Editing a nanobody against a Knr4/Smi1-like protein

The target was a Knr4/Smi1-like domain-containing protein from the Rhizobium/Agrobacterium group.

Target sequence: MALYGDLLQDARTASIMEKLTPVSAEHLAALEKQFEGIPADYVVFLQDLGAGAVGDDHYMLYGGLLTPGEIFDDTPPEFSDLLLFGDDFQGWSQAFDPASWSVVEIDSTDMSVRTIAPSFEAFIRGKVRELLQ

Starting nanobody, numbered sequentially along the chain: EVQLVESGGGQVETGGSLRLSCQASGSTSDLFELAWFRQRPGKEREFVATIVVENGKTTYGSSVKGRFTISRDNAKSTVYLQMNSLKPEDTAVYYCYAQGYSSKSWGQGTQVTVSS

The two are predicted to dock like this:
């Protein structure tokens, strides 16, 4: 009944996920308490697969949600509510917009923001498909 | 917040070894992973190695696997990078990185130069 069970069963996707470390139940409970409405597909991913590097050098999935002030020196007011969950080391960060819990991408070079996926599951499965190619 | 201070950089000949250190201070109870990254001249910052705080699991970038070793001293809140069999292409600024559950931090970097 695992949402991401297929990612663990396939040898190629399991290899992409091998650097991830499951987040403890204690930290997940704190995360859910802090961020009311946090998507279940995101929490289940952290629980069952975990946080850390996805692939070799391609993506860092955080062990929780960070605010823009924790990552950027200068945070425009229009995205101060975004909740960042990862980055690609190339100046692109991904976050939830808590108004919809859709996934947006932040370009640190010009501080632009655009919606890139309707959910965390859609985002992370897209990332996995990119890395398999 | 966690503050990170790197040390141990310097110049070394091809085939030599260096050991980098990174001292973590501040809210170190929030740490999830500690890592080393590097930025080679004209290149983007790239992942070198990571160690998970809870269980000590280590992971390495493909270009350094088998030559570099990351380790941690829990009592001193220090992470190390042992770099063996150094090559000119290892020349870079090496950055310590801390990923917390609610924060992330970078060190200021330490220069490693490998001469041919």
């Amino acid at each position: 009944m695992a949402l991401y069970g297929d990612l663990l069963q396939d040898a190629r996707t399991a290899s992409i996920m091998e650097k991830l470390t499951p987040v403890s139940a204690e930290h997940l409970a704190a995360l859910e308490k802090q961020f009311e409405g946090i998507p279940a597909d995101y929490v289940v991913f952290l629980q069952d697969l975990g946080a850390g590097a996805v692939g070799d050098d391609h993506y860092m999935l955080y062990g929780g949600l960070l605010t823009p002030g924790e990552i950027f020196d200068d945070t425009p007011p229009e995205f101060s509510d975004l909740l960042l969950f990862g980055d690609d080391f190339q100046g692109w960060s991904q976050a939830f917009d808590p108004a919809s819990w859709s996934v947006v991408e932040i370009d640190s070079t010009d501080m632009s923001v655009r919606t890139i996926a309707p959910s965390f599951e859609a985002f992370i499965r897209g990332k996995v498909r990119e890395l398999l190619q | 917040e966690v503050q990170l201070v790197e040390s141990g950089g310097g110049q070394v000949e091809t085939g030599g070894s260096l050991r980098l250190s990174c001292q973590a201070s501040g809210s170190t109870s929030d740490l999830f992973e500690l890592a080393w990254f590097r930025q080679r001249p004209g290149k983007e910052r790239e992942f070198v190695a990571t160690i998970v705080v809870e269980n000590g699991k280590t992971t390495y970038g493909s270009s350094v696997k088998g030559r570099f070793t990351i380790s941690r001293d829990n009592a001193k809140s220090t992470v190390y990078l042992q770099m063996n069999s150094l090559k000119p292409e290892d020349t870079a600024v090496y950055y310590c990185y801390a990923q917390g559950y609610s924060s992330k931090s970078w060190g200021q970097g330490t220069q490693v130069t490998v001469s041919s």

All structures were predicted, and every outcome was computed from those models rather than measured.

1. The first step made the edits T58Q and T59S in CDR2. Thr58 had no consistent contact with the target, while Thr59 rested against the target's Lys19. The variant ranked better than the starting design and became the parent, the design on which the next edits were made. Gln58 stayed clear of the target, Ser59 kept the Lys19 contact, and framework Phe47 now reached that lysine too. Removing threonine's methyl group may have made room, although neither edit was tested alone.

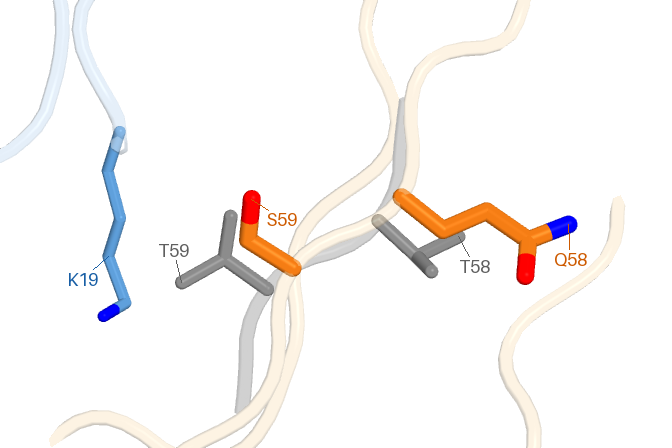
T59S and T58Q near the target's Lys19, with old side chains in gray, new ones in orange and target residues in blue. Dashes in these pictures mark polar contacts in a single prediction; the text counts only contacts that most of the models share.

2. Y97G and S102R changed two CDR3 residues. Tyr97 grazed the target's Met60 and Tyr62, and Ser102 brushed its Leu65, Leu66 and Glu70. The pair scored far below the parent and was dropped. No reliable binding arrangement was predicted. Replacing a ring with glycine may have removed support for the loop, though the bulky arginine could also have interfered.

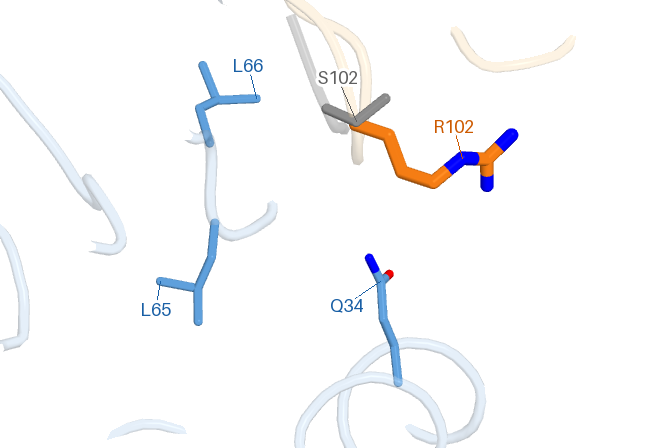
S102R beside the target's Gln34, Leu65 and Leu66.

3. S59G removed the CDR2 side chain next to the target's Lys19, and Y101F took the hydroxyl from a CDR3 tyrosine lying against the target's His27 and Gly63. The result ranked far worse and was discarded, with its position on the target uncertain. Either the hydroxyl mattered, or glycine loosened CDR2 and gave up a useful contact.

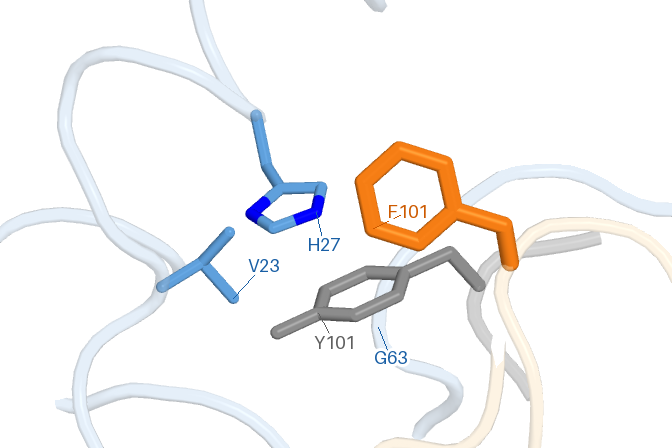
Y101F, laid onto the parent's pose, with the target's Val23, His27 and Gly63.

4. Next came F32V and S102L. Phe32 in CDR1 leaned on the target's Thr21 and Ala51, while Ser102 in CDR3 made only light contacts around its Leu66. This variant scored far below the parent, which was retained. The complex could not be modelled with confidence. Valine was perhaps too short to fill the ring's place, but an effect of the leucine could not be excluded.

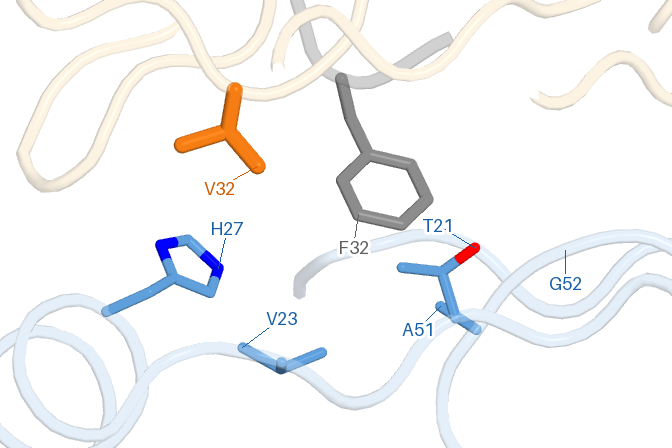
F32V among the target's Thr21, Val23, His27, Ala51 and Gly52.

5. E33M replaced a CDR1 glutamate that just reached the target's Gly52, and S102K replaced the CDR3 serine near its Leu65, Leu66 and Glu70. The design ranked better, and both edits were carried forward. Met33 settled against the target's Met60, while Lys102 only brushed Gln34, Leu66 and Glu70. The new nonpolar contact between methionines was a plausible source of the gain, and the lysine may also have suited this acidic target.

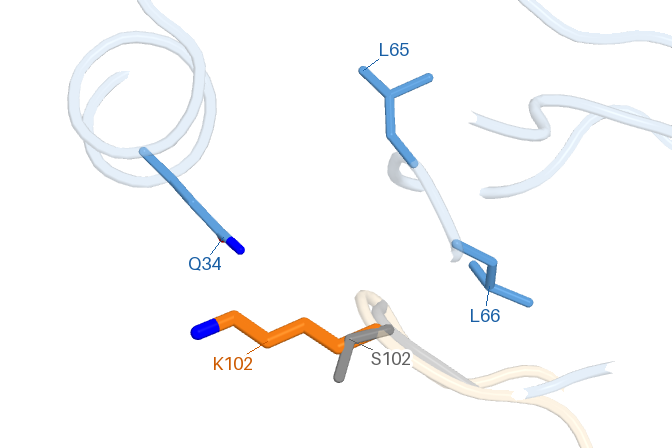
S102K alongside the target's Gln34, Leu65 and Leu66.

6. F32D and Y97K exchanged two rings for charges. Phe32 in CDR1 now rested on the target's Ala51, and Tyr97 in CDR3 still skimmed its Met60 and Tyr62. Ranking far worse than the parent, the variant was set aside. It had no dependable pose, possibly because charged groups are costly to bury beside largely nonpolar residues.

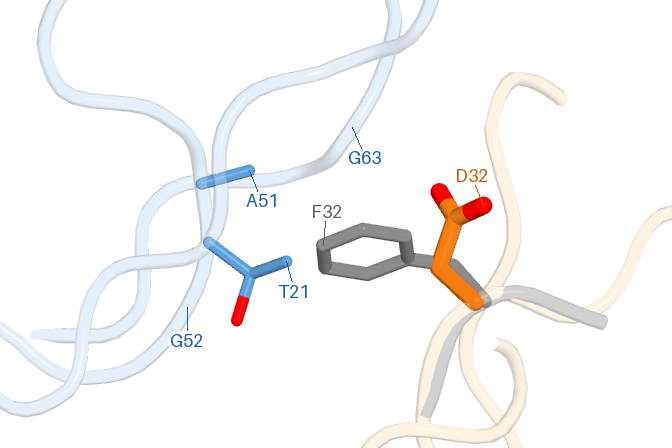
F32D, superimposed on the parent's pose, near the target's Thr21, Ala51, Gly52 and Gly63.

7. Two CDR3 tyrosines were altered by Y97F and Y101S. Tyr97 lay at the edge of the target's Met60 and Tyr62, and Tyr101 pressed against its His27 and Gly63. The combination scored far below the parent and was rejected. Its placement was uncertain. Serine could hardly cover the surface that a ring had covered, although the missing hydroxyl at position 97 may have counted too.

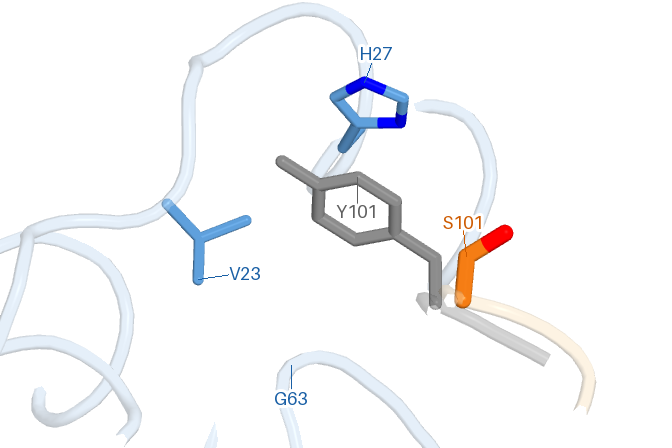
Y101S, overlaid on the parent's pose, with the target's Val23, His27 and Gly63.

8. This step paired N55D with Y97F. Asn55 in CDR2 lightly touched the target's Thr21, as Tyr97 did its Met60 and Tyr62. The design ranked far worse and was not kept. Asp55 formed a hydrogen bond to Thr21, while Phe97 made no lasting target contact. These small changes did not explain so large a drop. The tyrosine hydroxyl may have been important, or the added negative charge unwelcome.

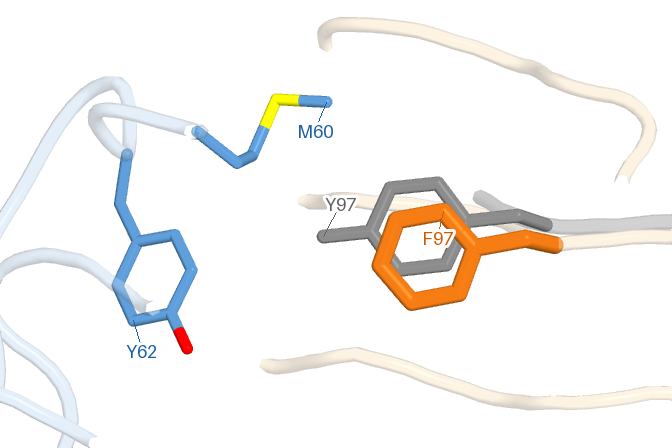
Y97F near the target's Met60 and Tyr62.

9. F32H altered the CDR1 ring on the target's Ala51, and Q99E charged a CDR3 residue that lay against its Tyr62. The variant scored far below the parent, so neither edit was retained. The prediction gave no trustworthy arrangement. Both edits raised polarity at close contacts, which may have made shedding water more costly.

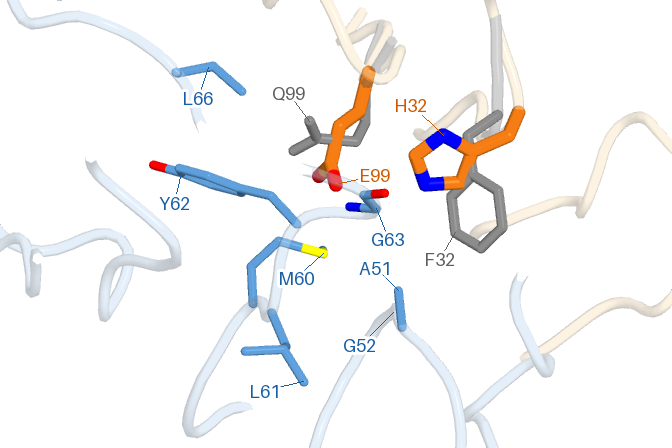
Q99E and F32H, laid onto the parent's pose, with target residues including Ala51, Met60 and Tyr62.

10. Y101T and K104F both fell in CDR3. Tyr101 contacted the target's His27 and Gly63. Lys104 lay along the target's Tyr62, Leu66 and Ile71, with a hydrogen bond to Tyr62 and a salt bridge to Asp87. This pair ranked far worse and was abandoned. Its pose was unresolved. Phenylalanine could supply neither of lysine's polar interactions, and threonine lacked tyrosine's reach, so either loss might have sufficed.

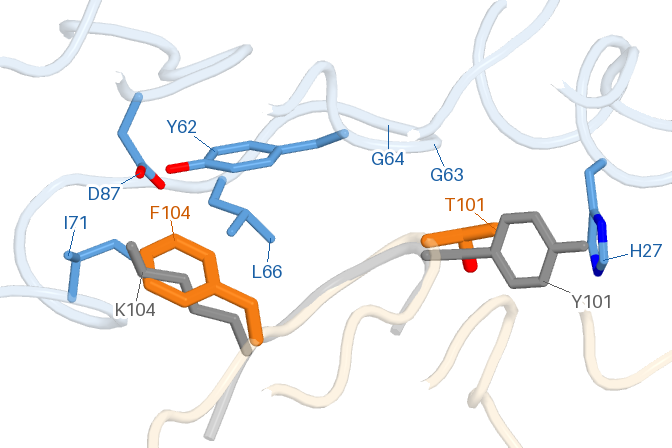
K104F and Y101T with target residues including His27, Tyr62, Gly63 and Asp87.

11. S59D placed an acid at the CDR2 contact with the target's Lys19, while K104W replaced the CDR3 lysine bonded to its Tyr62 and Asp87. The design scored far below the parent, which stayed in place. No convincing complex emerged. Aspartate might in principle pair with Lys19, but any such benefit was outweighed, perhaps by losing the Asp87 salt bridge and crowding that site with tryptophan.

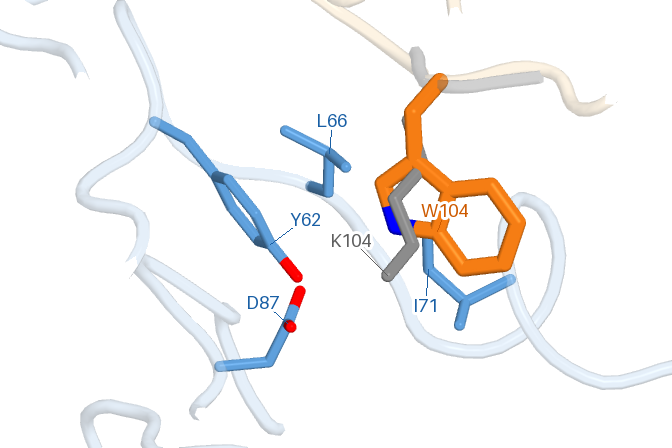
K104W beside the target's Tyr62, Leu66, Ile71 and Asp87.

12. Q99R and S103P were made together in CDR3, where Gln99 met the target's Tyr62 and Ser103 grazed its Leu66 and Glu70. They ranked far worse and were discarded. The binder could not be placed reliably. Arginine may have been too large or too polar for the site, and proline may have distorted the backbone next to the binder's Lys104.

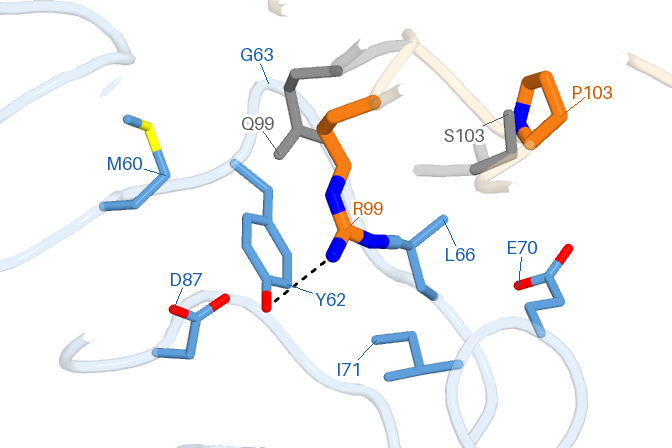
Q99R and S103P with target residues including Met60, Tyr62, Leu66 and Glu70.

13. Q99L and S103D changed the same two residues, the glutamine against the target's Tyr62 and the serine near its Leu66 and Glu70. This variant scored above the parent and replaced it. Leu99 contacted both Met60 and Tyr62 of the target, whereas Asp103 only brushed Leu66. A nonpolar side chain probably suited that patch, consistent with the charged variants at position 99, though aspartate's share was not isolated.

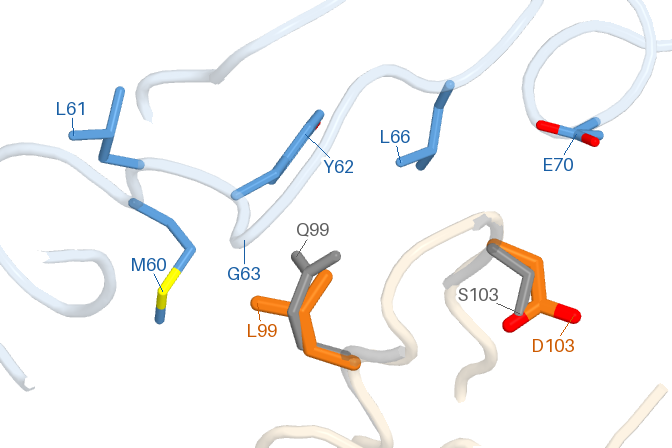
Q99L and S103D with target residues including Met60, Tyr62, Leu66 and Glu70.

14. E54L and D103Y replaced two peripheral acids. Glu54 in CDR2 just reached the target's Ser24, and Asp103 in CDR3 its Leu66. The design ranked worse and was not carried forward. Leu54 had no regular target contact, and Tyr103 still only grazed Leu66. The edits apparently added hydrophobic surface without burying it.

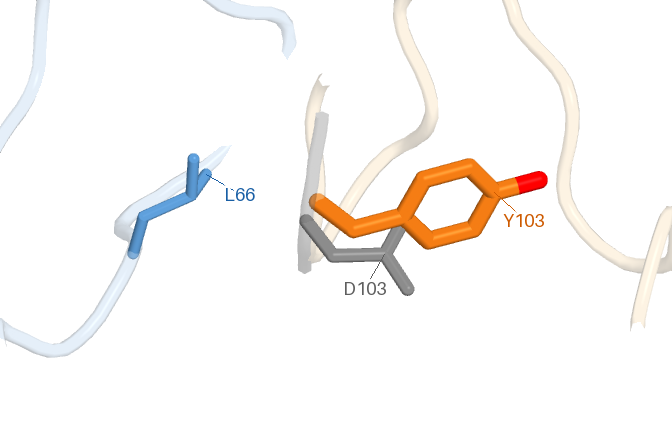
D103Y next to the target's Leu66.

15. F32M and Y97I swapped rings for aliphatic side chains, at the CDR1 contact with the target's Ala51 and the light CDR3 contact with its Met60 and Tyr62. The variant scored far below the parent and was dropped, with no dependable pose. Hydrophobicity alone seemed insufficient, suggesting that aromatic shape or the tyrosine hydroxyl mattered.

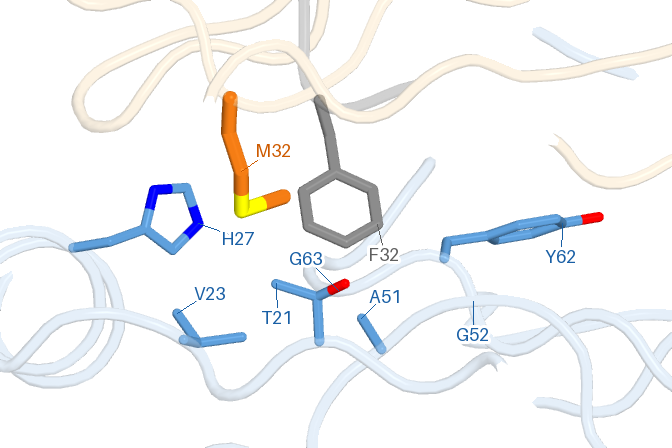
F32M among target residues including Thr21, His27, Ala51 and Gly52.

16. S59D and Y101S changed the CDR2 serine beside the target's Lys19 and the CDR3 tyrosine against its His27 and Gly63. The pair ranked far worse, leaving the parent unchanged. The modelled arrangement was again unreliable. Loss of the ring was a likely cause, but the aspartate had also appeared in another much poorer variant and remained suspect.

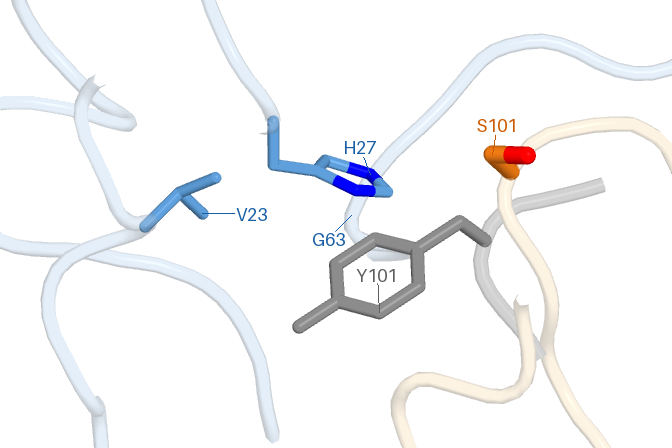
Y101S near the target's Val23, His27 and Gly63.

The best design overall came from step 13 and carried E33M, T58Q, T59S, Q99L, S102K and S103D. It ranked far better than the start, and its interface was predicted with moderate confidence.

Final sequence: EVQLVESGGGQVETGGSLRLSCQASGSTSDLFMLAWFRQRPGKEREFVATIVVENGKQSYGSSVKGRFTISRDNAKSTVYLQMNSLKPEDTAVYYCYALGYKDKSWGQGTQVTVSS

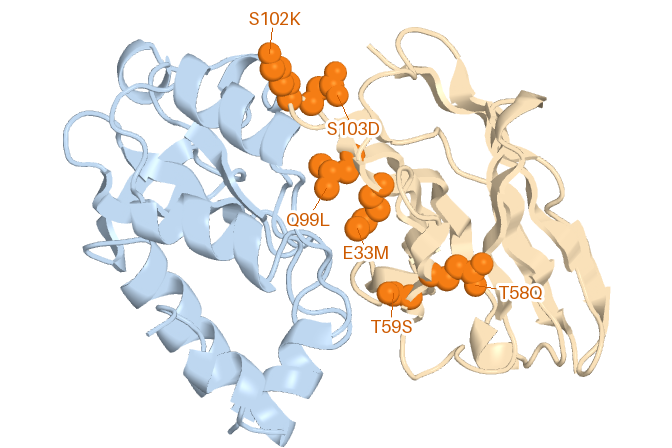
The final complex, with the target in pale blue, the binder in pale orange and side chains that differ from the start as orange spheres.

For this target, the predictions favored nonpolar side chains against its Met60 and Tyr62, supplied by the binder's Met33 and Leu99. They also favored keeping Phe32 against the target's Ala51, Tyr101 against His27 and Gly63, and Tyr97 despite its light contacts. At binder position 104, lysine offered both a long nonpolar stem and a charged tip for the target's Tyr62 and Asp87. A small serine at position 59 accompanied Phe47 at the target's Lys19. Unedited support came from the binder's Lys57, hydrogen bonded to the target backbone at Glu18 and Leu20, and from Val52 and Phe37, which met the target's Thr21 and Phe89 respectively.

The models argued against replacing the rings at binder positions 32, 97 and 101, putting a charge at 99 or an aromatic at 104, and trading peripheral acids for exposed hydrophobic groups. Because every step changed two residues, these preferences remained inferences from pairs of edits.